User: The target is a bacterial GDP-mannose 4,6-dehydratase.

Target sequence: MFNHESPLRGETFVTRKITKAVGRISAGIQSKLTLGNLDASRDWGFAKDYVRGMWLMMQHEQPEDWVLATGVTKTVREFAEQAFSYVNLNWEDYVISSEKYFRPNEVDYLLGDSSKARKQLSWEPSVDFKGLVQIMVDHDINEAKKI

Starting nanobody, numbered sequentially along the chain: QVQLQESGGGLVQAGGSLRLSCAASGSISSINIRGWYRQAPGKEREFVAGIDFLGDTRYADSVKGRFTISRDNAKNTVYLQMNSLKPEDTAVYYCAVLALSGGGNRGGILFLRIYWGQGTQVTVSS

Predicted starting complex, target first:
């Protein structure tokens, strides 16, 4: 369900595409992964951390505007590298970058300040970037076994 | 712009029931929590119940077992079934939606805001 939400799905689409490919390549049912702009960058967080933060906001005594972010940005290249490395594969053997998949304005400077949520709600991400990648790859390795 | 309209408030005897409805208009992000707050005279607004986009619910301790939150996504409406009402439940009840604001979801950075209805009075007489 969480991955079916349009706004988050649009922002996490490439990460799931990568981790699905890692799972399927590891299972021997996929040989290559084609991606767009490898230098595009994002602040990728764990979905459960965002949901927890939203509940803290709903139960906070003062209604306010909030920002949730990990504060760490990574490129698509870095995500792919980490995901393939987790299963002891070299991403360069599998990943193809194609201009056909480039989107307008994919290379964006992204800056989010979640310090208010961290101070007032004691909200912190529960996983770092490596941990997020591991969670997603483990899930999609398991999903590939069902094929 | 999210607009919220509550209905279903009124006067009821202790032990009775009411069902509140909150219809939303405008575009609400699929990433949201919908809920109810209440404010008694001279008190701060307090959380009553909420339901997130995954279907998980939470309730204030004072209403657990008596109140049930539910939703109808097709009608863009959330409901609060209030049973076994007590005089202490007397308050203005506000519908609330926590959703992505005008900043939206930018590369995993979530800009979030609580949107409020105008409130509906619930009065529980002894």
């Amino acid at each position: 369900m969480f991955n079916h939400e349009s706004p988050l799905r649009g922002e996490t689409f490439v990460t799931r595409k990568i981790t699905k490919a890692v799972g399927r390549i590891s299972a021997g049912i996929q040989s290559k992964l084609t991606l767009g702009n490898l230098d595009a960058s994002r602040d990728w967080g764990f979905a459960k951390d965002y949901v927890r933060g939203m509940w803290l906001m709903m139960q906070h005594e003062q209604p306010e505007d909030w920002v949730l972010a990990t504060g760490v940005t990574k490129t698509v290249r870095e995500f792919a590298e980490q995901a393939f490395s987790y299963v002891n594969l070299n991403w360069e053997d599998y990943v193809i970058s194609s201009e056909k998949y480039f989107r307008p304005n994919e290379v964006d400077y992204l800056l989010g300040d979640s310090s208010k949520a961290r101070k007032q709600l004691s909200w912190e991400p529960s996983v770092d970037f490596k941990g997020l990648v591991q969670i997603m790859v483990d899930h999609d390795i398991n999903e590939a076994k069902k094929i | 712009q999210v607009q919220l309209q509550e209905s279903g408030g009124g006067l009821v005897q202790a032990g009775g029931s009411l069902r509140l409805s909150c219809a939303a208009s405008g575009s609400i992000s699929s990433i949201n929590i919908r809920g109810w707050y209440r404010q008694a005279p001279g008190k701060e607004r307090e959380f009553v119940a909420g339901i997130d986009f995954l279907g998980d619910t939470r309730y204030a301790d004072s209403v657990k077992g008596r109140f049930t939150i539910s939703r109808d996504n097709a009608k863009n409406t959330v409901y609060l079934q209030m049973n076994s009402l007590k005089p202490e439940d007397t308050a203005v009840y506000y519908c609330a939606v926590l959703a992505l604001s005008g900043g939206g979801n930018r590369g995993g950075i979530l800009f979030l805001r609580i949107y409020w209805g105008q409130g509906t009075q619930v009065t529980v007489s002894s």

Model: All structures and effects on binding here are computed rather than measured, and may be mistaken.

User: What does the swap D56I do in the binder's CDR2?

Model: D56 only grazes target W55. The mutant ranks about level with the starting design, which remains the baseline. Isoleucine makes just as little contact, so this position probably contributes little.

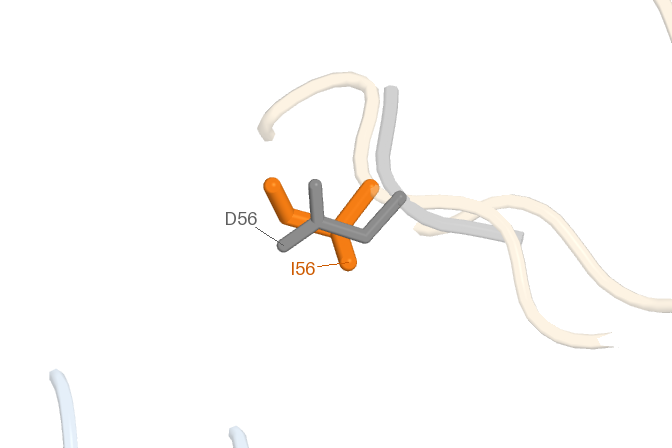
D56I, with the old side chain gray and the new one orange; target residues, blue in other close-ups, are too distant to be drawn. The close-ups each come from a single predicted structure, whose polar contacts are dashed; some don't hold up in repeat predictions, and the text doesn't count them.

User: What about G50D with R58S, both in CDR2?

Model: Binder G50 scarcely reaches target W55, while binder R58 rests against it. The pair is predicted to impair binding and is dropped. D50 hydrogen-bonds to W55, but S58 has no steady contact, and binder F47 and D52 lose their hold on that tryptophan, with D52 now touching target V51. The new bond apparently cannot repay those losses, though neither swap can be blamed alone.

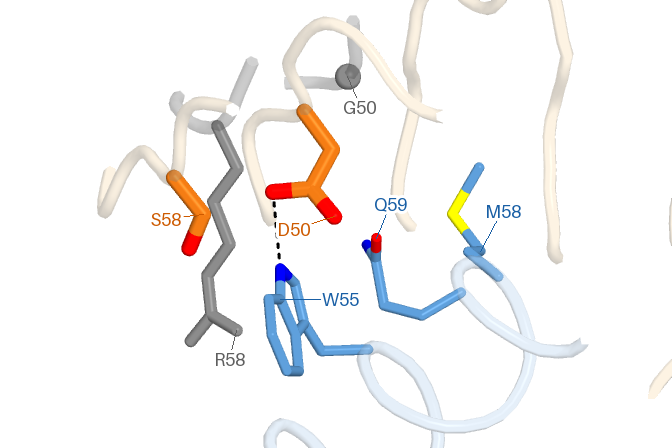
G50D and R58S beside target W55, M58 and Q59.

User: And N32L in CDR1 with I109V in CDR3?

Model: Binder N32 brushes target M54, and binder I109 lies against target D43, A69, L110, L111 and G112. This mutant is predicted to bind more tightly and becomes the baseline. L32 nestles against target P7 and M54, while V109 keeps D43, A69 and G112. Binder L110 gains target L8, although binder I31 and L112 lose M54. Leucine plausibly suits that nonpolar patch better than asparagine, but this mutant cannot separate the swaps.

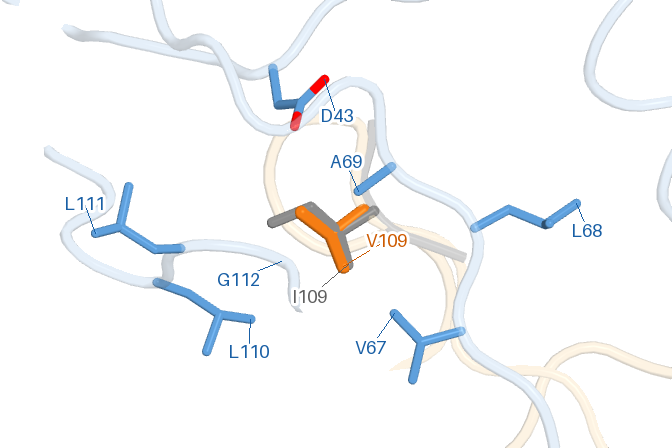
I109V among target D43, A69, L110, L111 and G112.

User: How does G108V in CDR3 fare?

Model: The backbone of binder G108 hydrogen-bonds to target Y50. Valine is expected to reduce affinity, so glycine stays. V108 keeps that bond and adds contact with target E11, W44 and Y50, but the backbone bond between binder G107 and target D43 disappears. The loop may need a shape that glycine adopts more easily.

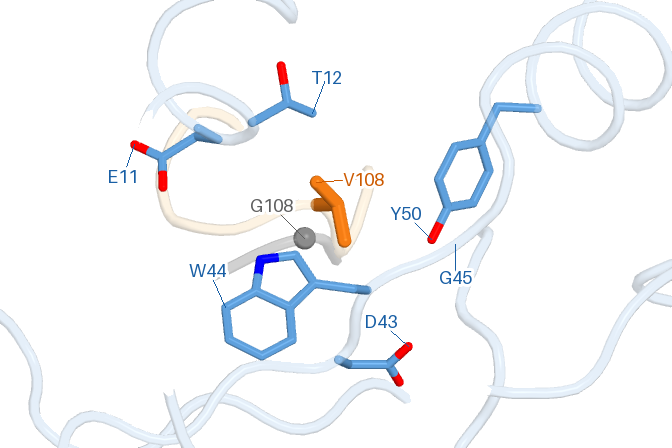
G108V near target E11, D43, W44 and Y50.

User: What if G108Y is paired with V109W?

Model: Binder G108 has its bond to target Y50, and binder V109 touches target D43, A69 and G112. The mutant ranks worse and is set aside. Y108 meets target R42 and L110, while W109 covers target V67, L110, L111 and G112. The Y50 bond is gone, and binder G107 again loses D43. That fits a need for glycine at 108, although the tryptophan may share responsibility.

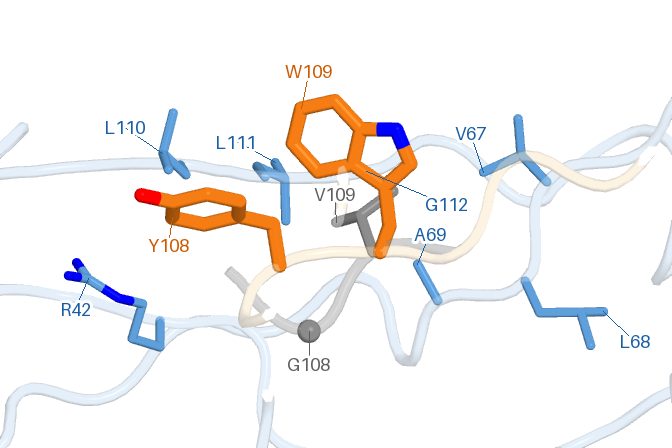
G108Y and V109W with target R42, V67, L110, L111 and G112.

User: What comes of I33L in CDR1 together with G50E?

Model: Binder I33 sits against target M54, W55 and M58, with binder G50 at the fringe of W55. By the model, this mutant is far less likely to bind, and neither swap is kept. No reliable binding arrangement emerges, so contacts cannot explain the result. Reshaping a hydrophobic contact or adding a charge beside it could each contribute.

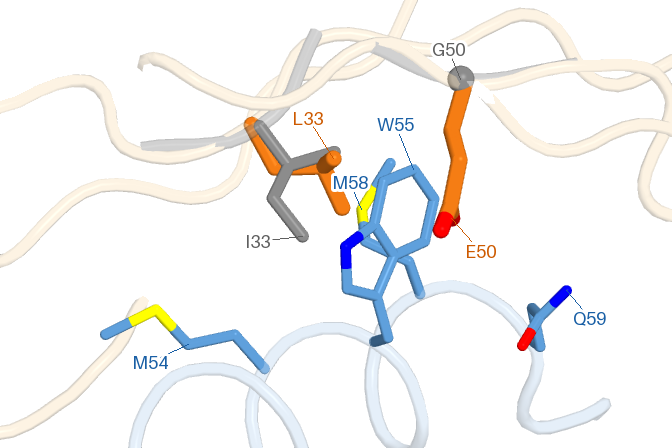
I33L and G50E laid onto the baseline's pose, with target M54, W55, M58 and Q59.

User: What does R106I do in CDR3?

Model: Binder R106 makes only glancing contact with target L110. Predicted binding is essentially unchanged, and arginine stays. Isoleucine does settle against that leucine, but the added hydrophobic contact seems to count for little.

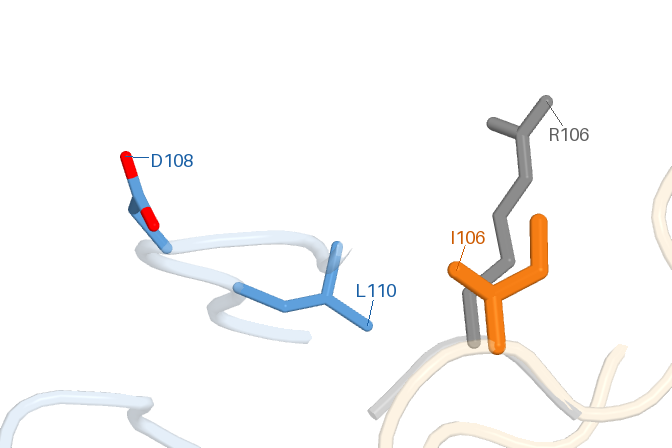
R106I next to target D108 and L110.

User: And V109I, restoring the starting residue?

Model: Binder V109 contacts target D43, A69 and G112. The mutant ranks about the same, so the baseline keeps valine. Isoleucine holds those contacts and adds target L110. Since either residue serves, the earlier gain probably comes from N32L.

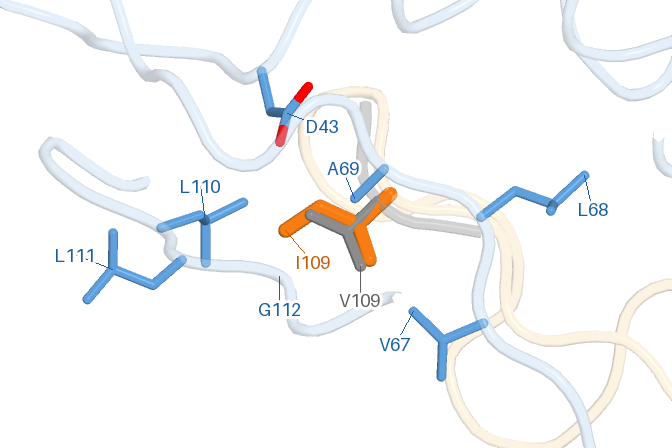
V109I surrounded by target D43, A69, L110 and G112.

User: How about I51Y in CDR2?

Model: Binder I51 hardly meets target W55. Expected affinity holds steady, and the swap is not adopted. Tyrosine engages W55 no further, suggesting that extra bulk here is not directed at the target.

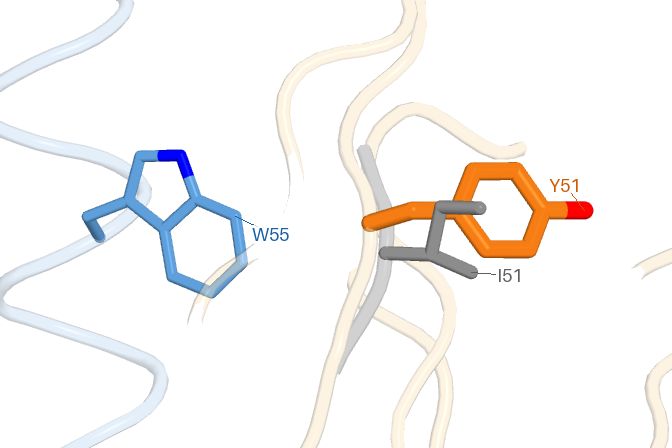
I51Y shown with target W55.

User: What happens with R58K?

Model: Binder R58 leans on target W55. The model finds the mutant about equally likely to bind, so R58 remains. Lysine preserves the contact, presumably because it too offers a long, positively charged side chain to the aromatic ring.

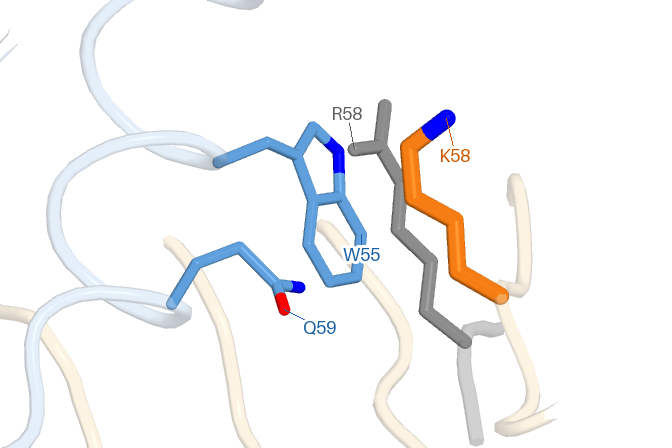
R58K alongside target W55 and Q59.

User: What about combining R106I and V109I?

Model: Binder R106 skims target L110, while binder V109 meets target D43, A69 and G112. Together the swaps leave predicted binding about where it is, and the baseline stands. Both isoleucines contact target L110, and I109 also adds target L111. Again, more hydrophobic contact on this patch appears to bring no benefit.

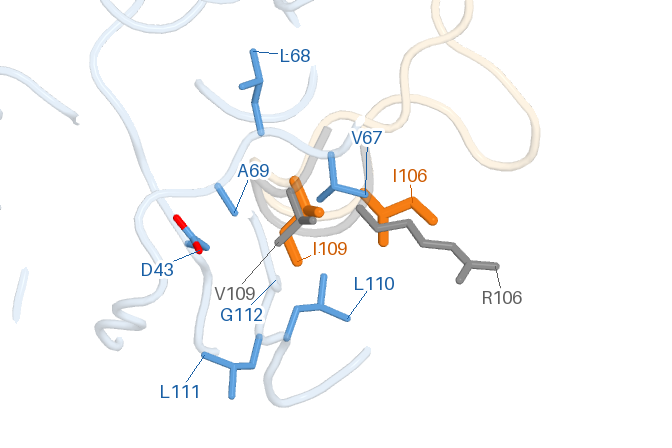
R106I and V109I with target D43, A69, L110, L111 and G112.

User: What does N105T do in CDR3?

Model: In the baseline, binder N105 hydrogen-bonds to the backbone of target L8. The swap is expected to enhance affinity, and this mutant becomes the baseline. T105 hydrogen-bonds to target E11 and R42 and fits against E11. Binder L100 gains contact with L8, while binder G108 loses its bond to target Y50. Threonine's hydroxyl can both donate and accept hydrogen bonds, which may suit these oppositely charged partners.

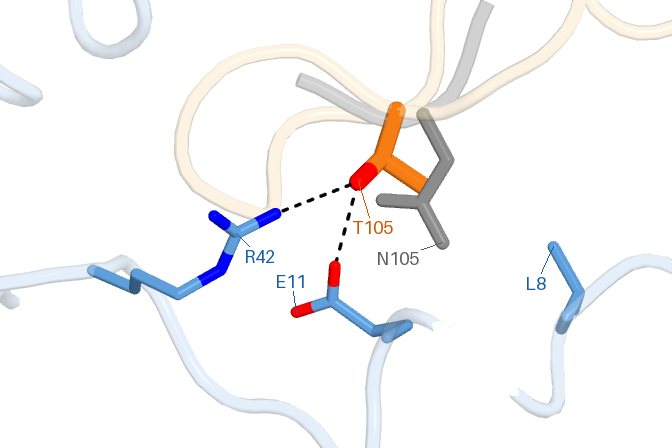
N105T near target L8, E11 and R42.

User: And G50K on its own?

Model: Binder G50 has only marginal contact with target W55. With lysine there, the nanobody is predicted to bind more weakly, so glycine is retained. K50 touches target M58 and hydrogen-bonds to the backbones of target M57, M58 and H60, and the binder shifts. Its I33, F47 and D52 gain target M57, E61 and M58 respectively, but I33 loses W55, and framework Y37 loses both its bond and its packing with M58. A long, charged side chain probably cannot fit here without displacing useful contacts.

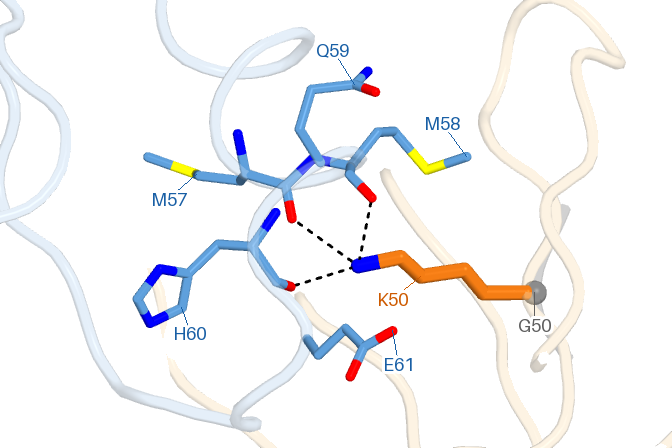
G50K, with the old binder laid onto the new pose, beside target M57, M58, H60 and E61.

User: How does G107S in CDR3 compare?

Model: Binder G107 shares a backbone hydrogen bond with target D43. The ranking hardly moves, and the swap is not carried forward. Serine keeps that bond and adds another to the backbone of target D108. The addition may merely offset the cost of taking a hydroxyl out of water.

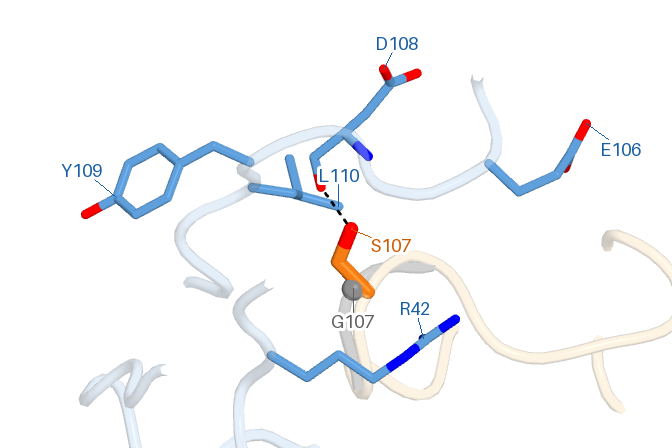
G107S with target R42, D108, Y109 and L110.

User: What about L112K in CDR3?

Model: Binder L112 rests against target M57 and L68, and its backbone pairs with that of target W66. The mutant ranks far worse, so leucine stays. Lysine keeps the same partners, so lost contacts do not explain the drop. The likely cost is burying a positive charge among nonpolar side chains.

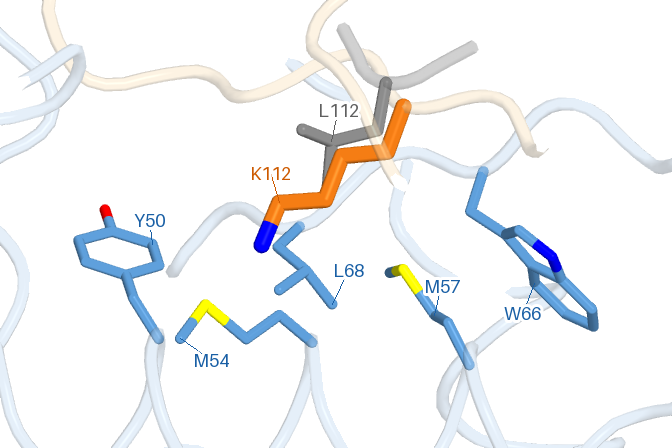
L112K among target M54, M57, W66 and L68.

User: Which design comes out best overall?

Model: The nanobody carrying N32L, N105T and I109V ranks far better than the start, and its interface is predicted with confidence.

Final sequence: QVQLQESGGGLVQAGGSLRLSCAASGSISSILIRGWYRQAPGKEREFVAGIDFLGDTRYADSVKGRFTISRDNAKNTVYLQMNSLKPEDTAVYYCAVLALSGGGTRGGVLFLRIYWGQGTQVTVSS

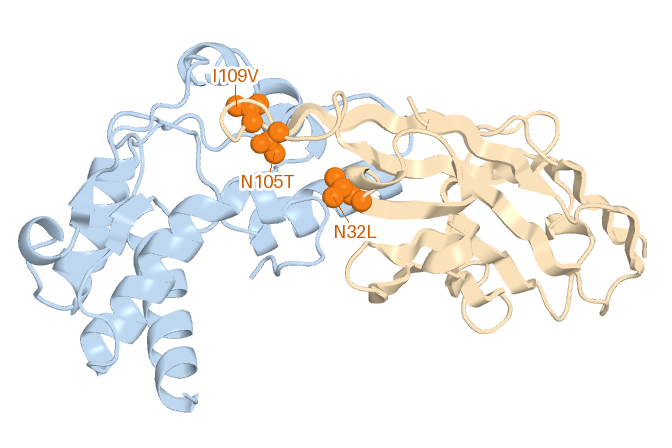
The whole final complex, with the target pale blue, the binder pale orange and side chains that differ from the start as orange spheres.

User: What does this target want from a binder?

Model: The predictions favor nonpolar cover for the target helix bearing M54, W55, M57 and M58, supplied by binder L32, I33, Y37, F47, F53, L98 and L112. Target W55 also takes a hydrogen bond from binder D52 and contact from arginine or lysine at 58.

In CDR3, binder G107, L110 and L112 form backbone bonds with target D43, L68 and W66 respectively. Binder F111 touches target V67, and binder R113 forms a salt bridge with target D65. Many of these positions are never swapped, so their importance is inferred from structure alone.

The mutants point to leucine at binder positions 32 and 112, threonine at 105 to reach target E11 and R42, valine or isoleucine at 109, and glycine at 50 and 108. The predictions favor avoiding lysine at 112, charged side chains at 50 and bulk at 108, even where those offer extra contacts.